# Antibody Fv variants against an Escherichia coli PapB/FocB regulator

The binder covers a mostly helical surface, together with a connecting loop, on a PapB/FocB family fimbrial expression transcriptional regulator from Escherichia coli. The patch mixes aromatic, aliphatic and charged side chains.

Target sequence: MKLDEYIIDDRQNYSFPITRKGKITAGALPEEHFWLLIDISPIYSEKLIKAMQEHLVYGIPRKEVCEKHRVSNSYLSTGLNKLYHVNRTILKIISFYHEAKENS

Starting Fv: VH: QITLKESGPTLVKPTQTLTLTCSFSGFSSSFFFLPAGWIRQPPGKALEWLALIKAAGTEIHTTSLKTRLTISKDTSKNQVVLTMTNMDPVDTATYYCAYHDQLSEDQGPTVIIWGQGTTVTVSS VL: ELVLTQPPSVSAAPGQKVTISCSGSSSNIGSYGVSWYQQLPGTAPKLLIYDNNKRPSGIPDRFSGSKSGTSATLGITGLQTGDEADYYCGTHDSSTGETVFGGGTELTVL

Here is the predicted structure of the unmutated complex.
């Protein structure tokens, strides 16, 4: 199992909602977690962020969030991919801390 | 329609700490908002970007003032607060609250709305 | 030290055209959209142009913007005495994560 497909932070005792290659399952992302990812991302657009929040946190389908927030499907995909990239980077960083801490 | 209003002291003595509050209103829902920040302008001089705070509390400060600036937010009050320590007469300026958004794909953020500004004089 | 460079002043007669330049680098103007702000005397800045060449609602089309490489230009046609103001360019800078402004240009309508 590749690290970027599944990670558990056992200090917080919850499973990271990550699919293959760091993708985030729609509707599975806690709201506070979403805003932390946004903060460390290069995403600034209010309407894109709201569309992504509704999709990732509340599970609303891509088509509906695009229509509601007036973002194109390609723009939403660009935003999601930026967030997935941030998430993959976090997974790699976490593995450094986990290996160093657990092996001591 | 989003509206920004700055509040705080208009006169501060050298070495004191300045605290300015920006109140945000006109949002259609009780959402976490786009990066909010502060810009100042000394009398007769250029605009100087100071800081912003992101949705989950990440702060970005201008490098030259990073040790003197703290920015925080209270989403329950729709307020953003700037704290600037060790004020000096050169810090006399009009301070603007600012609202940032990215209006087009891949163009980056833009300051789209400015408060009316509050003038702060630093003098003995 | 200013990251973005503007001429300190420009002037033209009523009805004429003026341009205001803004020079930056690959980490700012070269990568991100340029905005322009008008600051009338004693007032807060107002957004005139965003994303290089787009106008918010209520800004007349005699205000225009363009960008080439790491330089941007604000154009104002049909100059009016009410256009006398300071004009600032601004953009994002990837190297610092900051918003950066030019030093401002004072427009005088003769």
């Amino acid at each position: 199992m590749k690290l970027d497909e599944y990670i558990i932070d056992d200090r917080q005792n919850y499973s990271f909602p990550i699919t293959r290659k760091g993708k985030i399952t729609a509707g599975a992302l806690p709201e506070e977690h979403f805003w932390l990812l946004i903060d460390i991302s290069p995403i600034y657009s209010e309407k894109l962020i709201k569309a992504m929040q509704e999709h990732l946190v509340y599970g609303i389908p891509r088509k509906e969030v695009c229509e509601k927030h007036r973002v194109s499907n390609s723009y939403l995909s660009t935003g999601l991919n930026k967030l997935y990239h941030v998430n993959r980077t976090i997974l790699k960083i976490i593995s450094f801390y986990h290996e160093a801490k657990e092996n001591s | 329609q989003i509206t920004l209003k700055e509040s705080g002291p208009t006169l501060v003595k050298p070495t004191q700490t300045l605290t300015l509050t920006c109140s945000f209103s006109g949002f259609s829902s009780s959402f976490f908002f786009l990066p909010a920040g502060w810009i100042r302008q000394p009398p007769g001089k250029a605009l100087e970007w100071l800081a912003l705070i992101k949705a989950a509390g990440t702060e970005i400060h201008t490098t030259s003032l990073k040790t003197r600036l703290t920015i925080s937010k209270d989403t329950s009050k729709n307020q953003v607060v700037l704290t600037m320590t060790n004020m000096d007469p050169v810090d006399t300026a009009t301070y603007y609250c600012a609202y940032h958004d990215q209006l087009s794909e891949d163009q980056g953020p833009t300051v789209i709305i400015w408060g009316q500004g509050t003038t702060v004089t630093v003098s003995s | 030290e200013l990251v973005l460079t503007q001429p300190p002043s420009v002037s033209a007669a009523p009805g004429q055209k003026v341009t205001i330049s803004c020079s930056g680098s690959s980490s700012n103007i070269g990568s991100y959209g340029v905005s322009w702000y008008q600051q009338l005397p004693g007032t807060a800045p107002k957004l005139l142009i965003y994303d290089n060449n787009k106008r918010p609602s209520g800004i007349p089309d005699r205000f225009s913007g363009s960008k080439s490489g790491t330089s941007a230009t604000l154009g104002i046609t049909g100059l009016q005495t009410g256009d006398e103001a300071d004009y600032y360019c601004g953009t994002h800078d990837s190297s610092t994560g900051e918003t950066v402004f030019g030093g401002g240009t004072e427009l005088t309508v003769l």

All structures and outcomes here come from computational prediction, not from experiment. Binder residues carry H: or L: for the heavy or light chain, target residues have no prefix, and numbering is sequential along each chain.

At the start, CDR-H1 meets Y44, E46 and K50, CDR-H2 gathers around W35 and D39, and CDR-H3 reaches Y44 to E46 and Y75. Each mutant is built on and compared with the current lead, the best design so far.

## 1. H:F31D/H:A55L/H:A56F

Given these swaps, the model expects greatly diminished binding. In the starting Fv, H:F31 lies against K50, while both alanines touch W35 and hydrogen-bond to D39 through their backbones. The mutant cannot be placed reliably. Larger side chains may crowd CDR-H2 away from the helix, though losing the H:F31 ring could also matter.

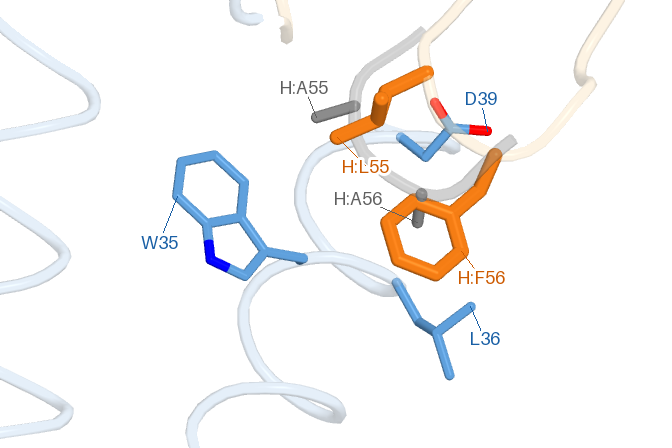
H:A56F and H:A55L beside W35, L36 and D39, with old side chains gray, new ones orange and target residues blue. Here and below, any dashes link polar atoms that lie close in one sampled model; the text counts only contacts that most of the models share.

## 2. H:K54W/L:H92M

This mutant is predicted to bind far less strongly than the current lead. H:K54 donates hydrogen bonds to the backbone of D39 and S41, whereas L:H92 only grazes Y44. No dependable complex emerges, plausibly because a rigid indole cannot reach those carbonyls as lysine does, but the swaps are not tested separately.

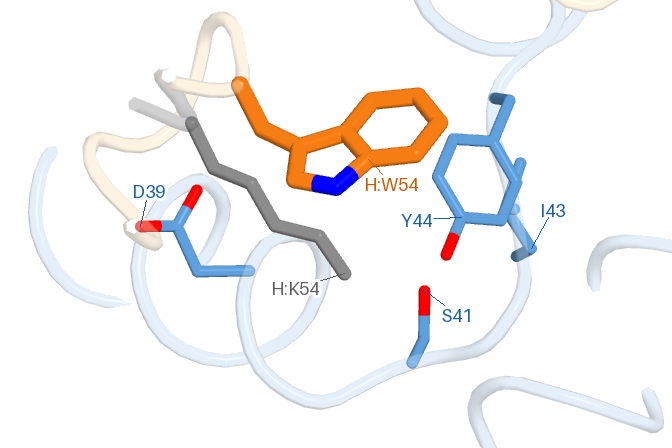
H:K54W, laid onto the earlier design's pose, near D39, S41, I43 and Y44.

## 3. H:L34K/H:E105I/H:P109V

The predicted binding outlook is strongly negative. Beforehand, H:L34 rests on E46, H:E105 on Y75 and H:P109 on Y44. A lysine near acidic E46 looks attractive, but the mutant's placement is too uncertain to show a salt bridge or identify the costly swap.

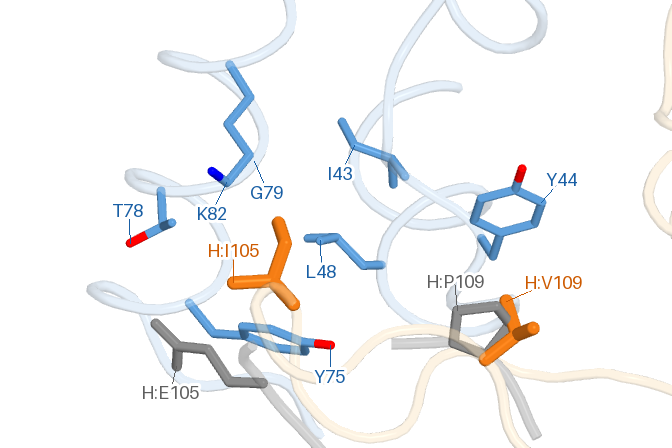
H:E105I and H:P109V with target residues including Y44 and Y75.

## 4. H:K54S/H:A56R/H:G57E

With these swaps, affinity is expected to fall sharply. All three original residues hydrogen-bond to D39, and the model finds no convincing fit for the mutant. Serine is probably too short to replace lysine, arginine may overfill the space beside W35 and L36, and glutamate may repel D39.

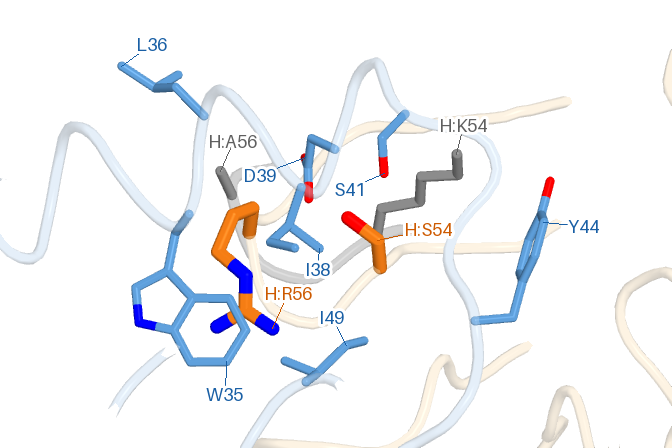
H:A56R and H:K54S, overlaid on the earlier pose, near W35, L36, D39 and S41.

## 5. H:L34N/H:E105F

Given this pair, the model expects diminished binding. H:L34 and H:E105 contact E46 and Y75, respectively. Phenylalanine could in principle stack with that tyrosine, but the new contacts are unresolved and leave the decline unexplained.

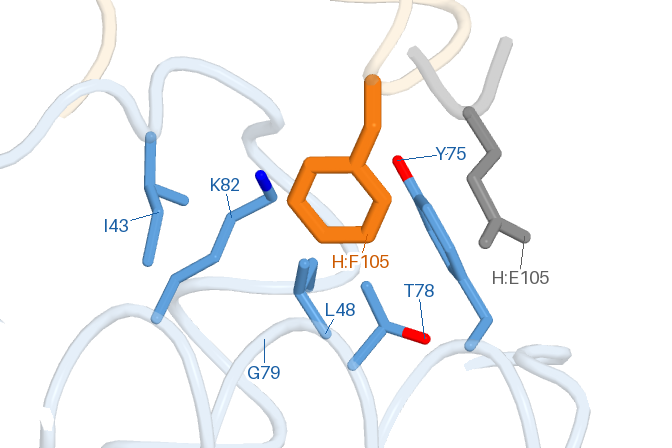
H:E105F among target residues including I43, L48 and Y75.

## 6. H:F32H/H:P109Y

In the prediction, this mutant binds much less strongly than the current lead. H:F32 has no consistent target partner, and H:P109 sits against Y44. The mutant has no well-defined binding position. Replacing proline may reshape CDR-H3, or H:F32 may support its own loop. The starting Fv remains the current lead.

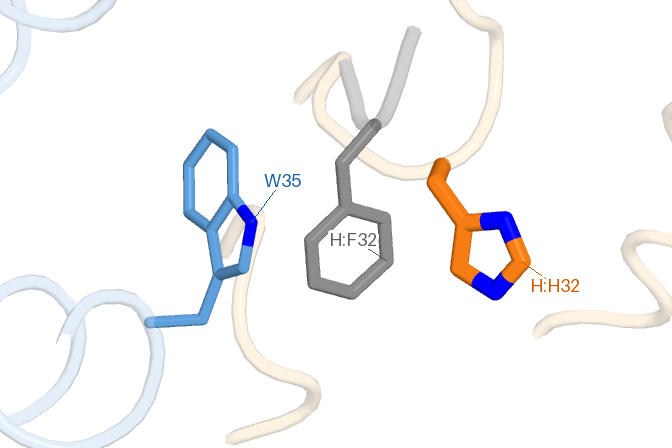
H:F32H, superimposed on the earlier pose, beside W35.

## 7. H:P35T/H:K54R

The computed binding outlook is positive. H:R54 keeps lysine's contacts with D39, S41 and Y44 and adds hydrogen bonds to the backbone of I38 and I43. Its broad guanidinium group seems well suited to the carbonyls where the helix gives way to the loop.

H:T35 touches Y44 as proline does. Nearby, H:S29 gains a hydrogen bond to E46, and H:F33 settles against E46 and K50, so either swap may contribute. Both are carried forward.

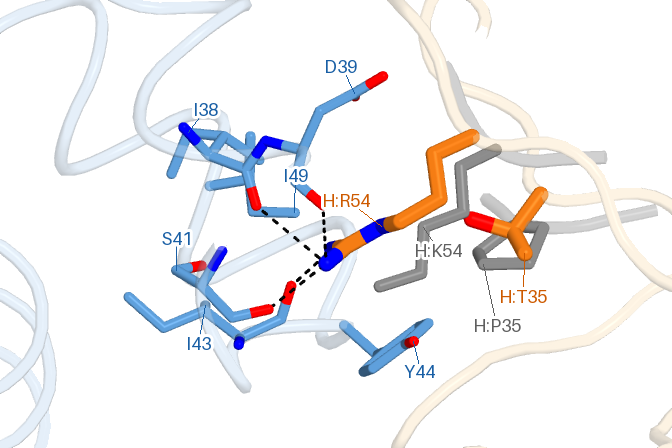
H:K54R and H:P35T with I38, D39, S41, I43 and Y44.

## 8. H:F32L/H:D101N

With this pair, predicted affinity increases. H:D101 hydrogen-bonds to the backbone of E46 but brings a negative charge close to that glutamate. Neutral H:N101 keeps the bond and lies against E46, presumably relieving the repulsion.

H:F32 touches W35 in the current lead, and leucine preserves that contact. H:Y99 now meets E46, while the hydrogen bonds from H:S29 to E46 and from H:Q102 to the Y44 backbone disappear. The double mutant becomes the current lead.

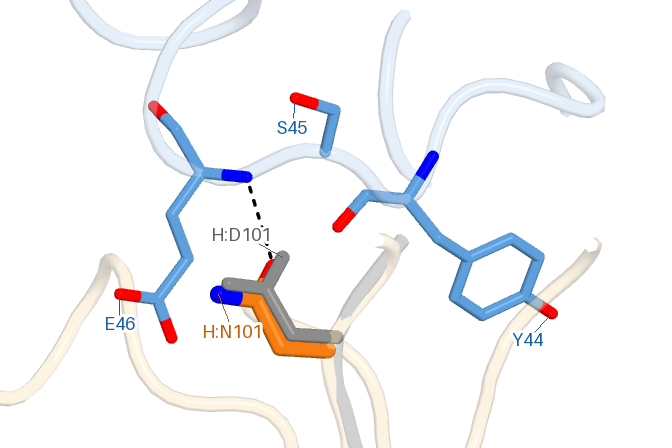
H:D101N beside Y44, S45 and E46.

## 9. H:F33Q/H:Q102N/H:P109W

Given these changes, the model expects much weaker binding. H:F33 spans W35, I49 and K50, H:Q102 lies along Y44 and S45, and H:P109 meets Y44. No trustworthy arrangement emerges afterward. Glutamine may cover the largely nonpolar patch poorly, although the shorter H:N102 or bulky H:W109 could equally be responsible. None is kept.

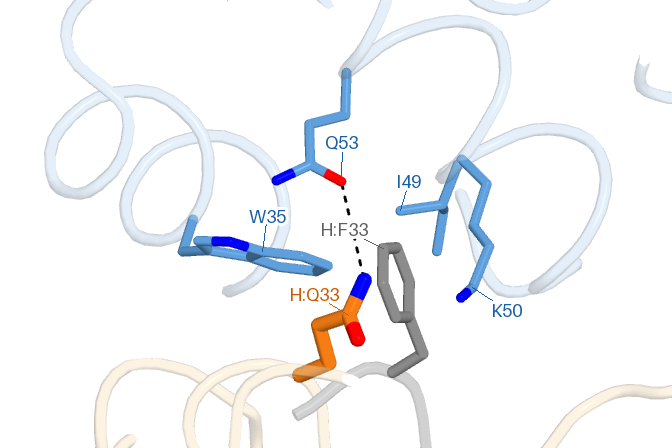
H:F33Q with W35, I49, K50 and Q53.

## 10. H:S29T/H:L32R/H:A55H

This mutant is modelled as binding more strongly than the current lead. H:R32 still leans on W35 and adds a salt bridge to target E32. H:H55 retains the W35 contact and the backbone bond to D39 while extending to I38 and I49, apparently filling space that alanine leaves open.

H:T29 rests against K50 in place of serine's hydrogen bond. H:F33 also reaches Q53, while H:T35 and H:L52 lose touch with Y44. All three swaps enter the current lead, with the credit unassigned among them.

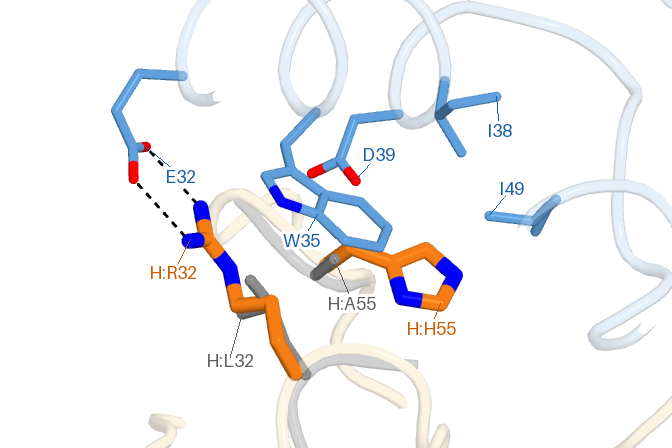
H:A55H and H:L32R with target E32, W35, I38, D39 and I49.

## 11. H:T29S/H:E105D

The predicted binding outlook is roughly neutral. H:S29 regains its hydrogen bond to K50, and the shorter H:D105 still reaches Y75. Both positions appear to tolerate a conservative swap, which hints that H:T29 is not the main source of the preceding gain. The current lead is unchanged.

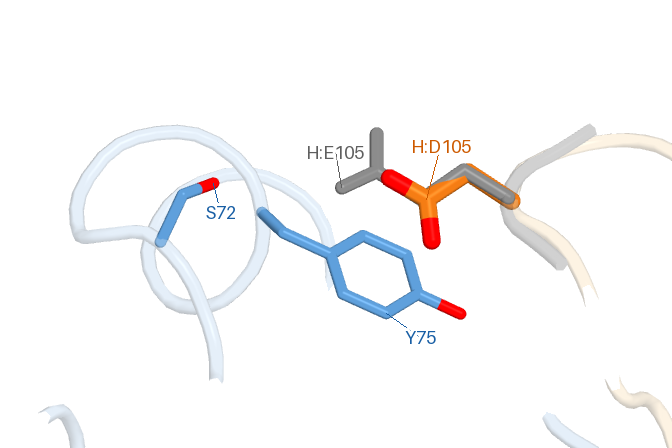
H:E105D beside S72 and Y75.

## 12. H:R32E/H:H55A

With these swaps, affinity is expected to decrease. H:E32 hydrogen-bonds to W35, but it gives up the salt bridge and sits near the like charge of target E31. H:A55 keeps the backbone bond to D39 without reaching I38 or I49. Elsewhere, H:T35 returns to Y44 and H:Q102 loses a hydrogen bond to Y75. Charge reversal and the looser fit may both contribute, and neither swap is kept.

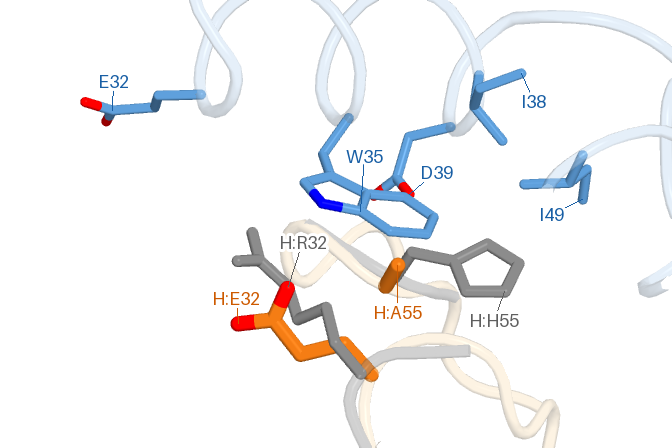
H:H55A and H:R32E with target E32, W35, I38, D39 and I49.

## 13. H:R32V/H:R54F/H:H55M

Given this trio, the model expects severely diminished binding. The original side chains supply the salt bridge to target E32, the bonds to the target backbone and the contact with I38 and I49. The new geometry is uncertain, but valine and phenylalanine cannot reproduce arginine's polar interactions, a likely cause of the decline. Methionine's own effect is unknown.

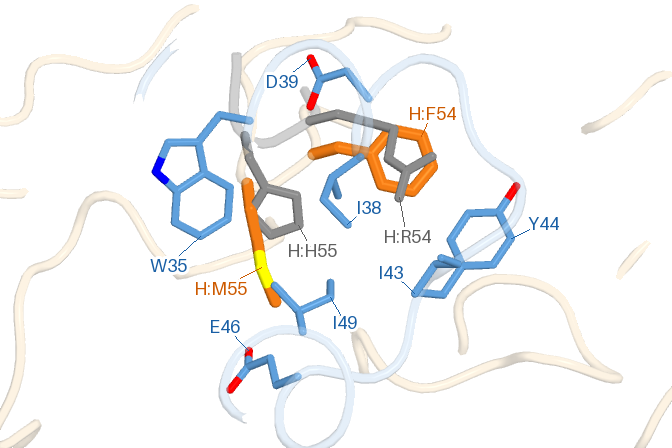
H:R54F and H:H55M, laid onto the earlier pose, near W35, I38, D39 and Y44.

## 14. H:L34I/H:A56K/H:Y99F

This mutant is predicted to bind far more weakly than the current lead. H:L34 only brushes E46, H:A56 nestles against W35, L36 and D39, and H:Y99 hydrogen-bonds to E46. The model gives no reliable view of the replacements. Lysine may be too large for the alanine's site, and phenylalanine lacks the hydroxyl that can bond to glutamate.

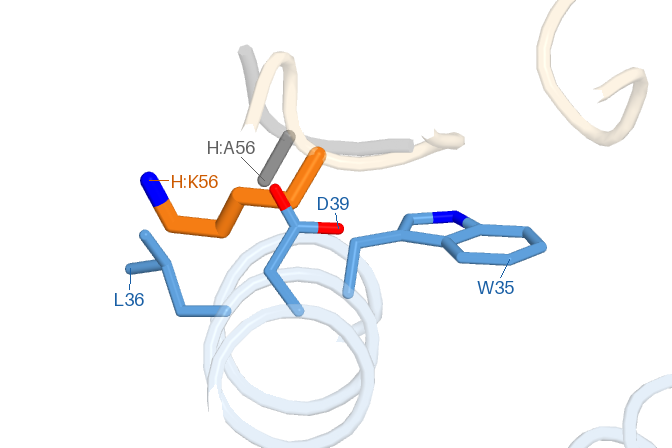
H:A56K, overlaid on the earlier pose, beside W35, L36 and D39.

## 15. H:R32F/H:R54K/H:H55A

The computed binding outlook for restoring these starting residues is strongly negative. H:F32 touches W35 without a salt bridge, H:K54 misses the backbone of I38 and I43, and H:A55 falls short of I38 and I49. H:F33 also leaves Q53 and H:A56 leaves L36, although H:T35 regains Y44. The result supports the value of the two arginines and the histidine as a group, and they stay.

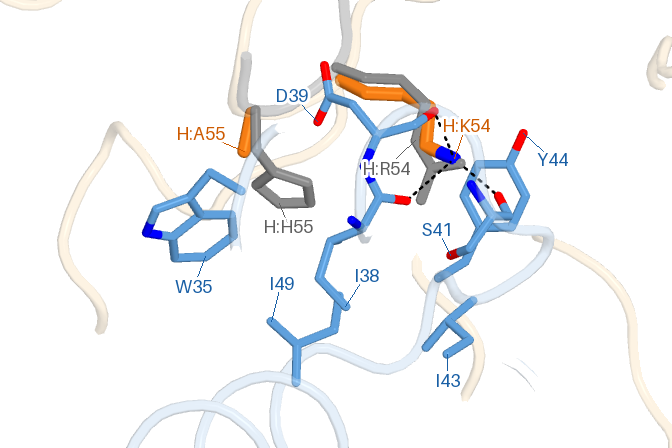
H:R54K and H:H55A with target residues including I38, D39, I43 and I49.

## The final design

The best design is mutant 10, which carries H:S29T/H:F32R/H:P35T/H:K54R/H:A55H/H:D101N relative to the start. It is predicted to bind far better than the starting Fv, and its interface is modelled with confidence.

Final Fv: VH: QITLKESGPTLVKPTQTLTLTCSFSGFSTSFRFLTAGWIRQPPGKALEWLALIRHAGTEIHTTSLKTRLTISKDTSKNQVVLTMTNMDPVDTATYYCAYHNQLSEDQGPTVIIWGQGTTVTVSS VL: ELVLTQPPSVSAAPGQKVTISCSGSSSNIGSYGVSWYQQLPGTAPKLLIYDNNKRPSGIPDRFSGSKSGTSATLGITGLQTGDEADYYCGTHDSSTGETVFGGGTELTVL

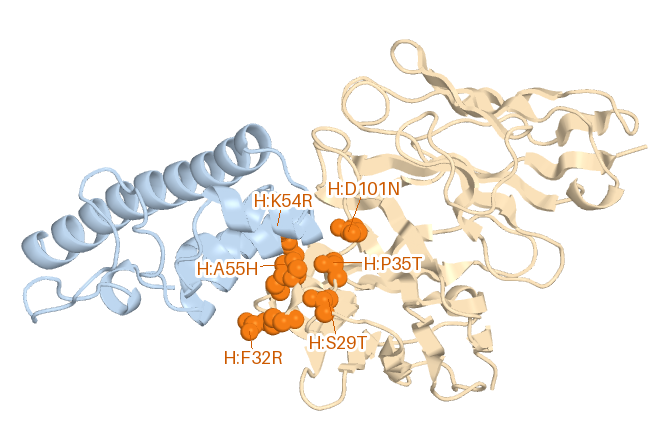
The whole final complex, with the target pale blue, the binder pale orange and side chains that differ from the start as orange spheres.

## What this target wants

The predictions favor a CDR-H2 fitted closely around D39. H:R54 bonds to the target backbone, H:H55 covers W35, I38 and I49, and the backbone from H:H55 to H:T58 bonds to D39, with small residues at H:A56 and H:G57.

In CDR-H1, they favor positive H:R32 facing target E32 and aromatic H:F33 across W35, I49, K50 and Q53. In CDR-H3, neutral hydrogen-bonding H:Y99 and H:N101 suit E46, while H:Q102 and H:P109 cover Y44. Serine or threonine serves at H:29, and either acidic residue at H:105.

The predictions disfavor negative charge beside target E31, E32 or E46, aromatic or short side chains at H:54, bulk at H:56, and replacement of H:P109. Because every mutant combines swaps, these preferences for individual positions remain inferences.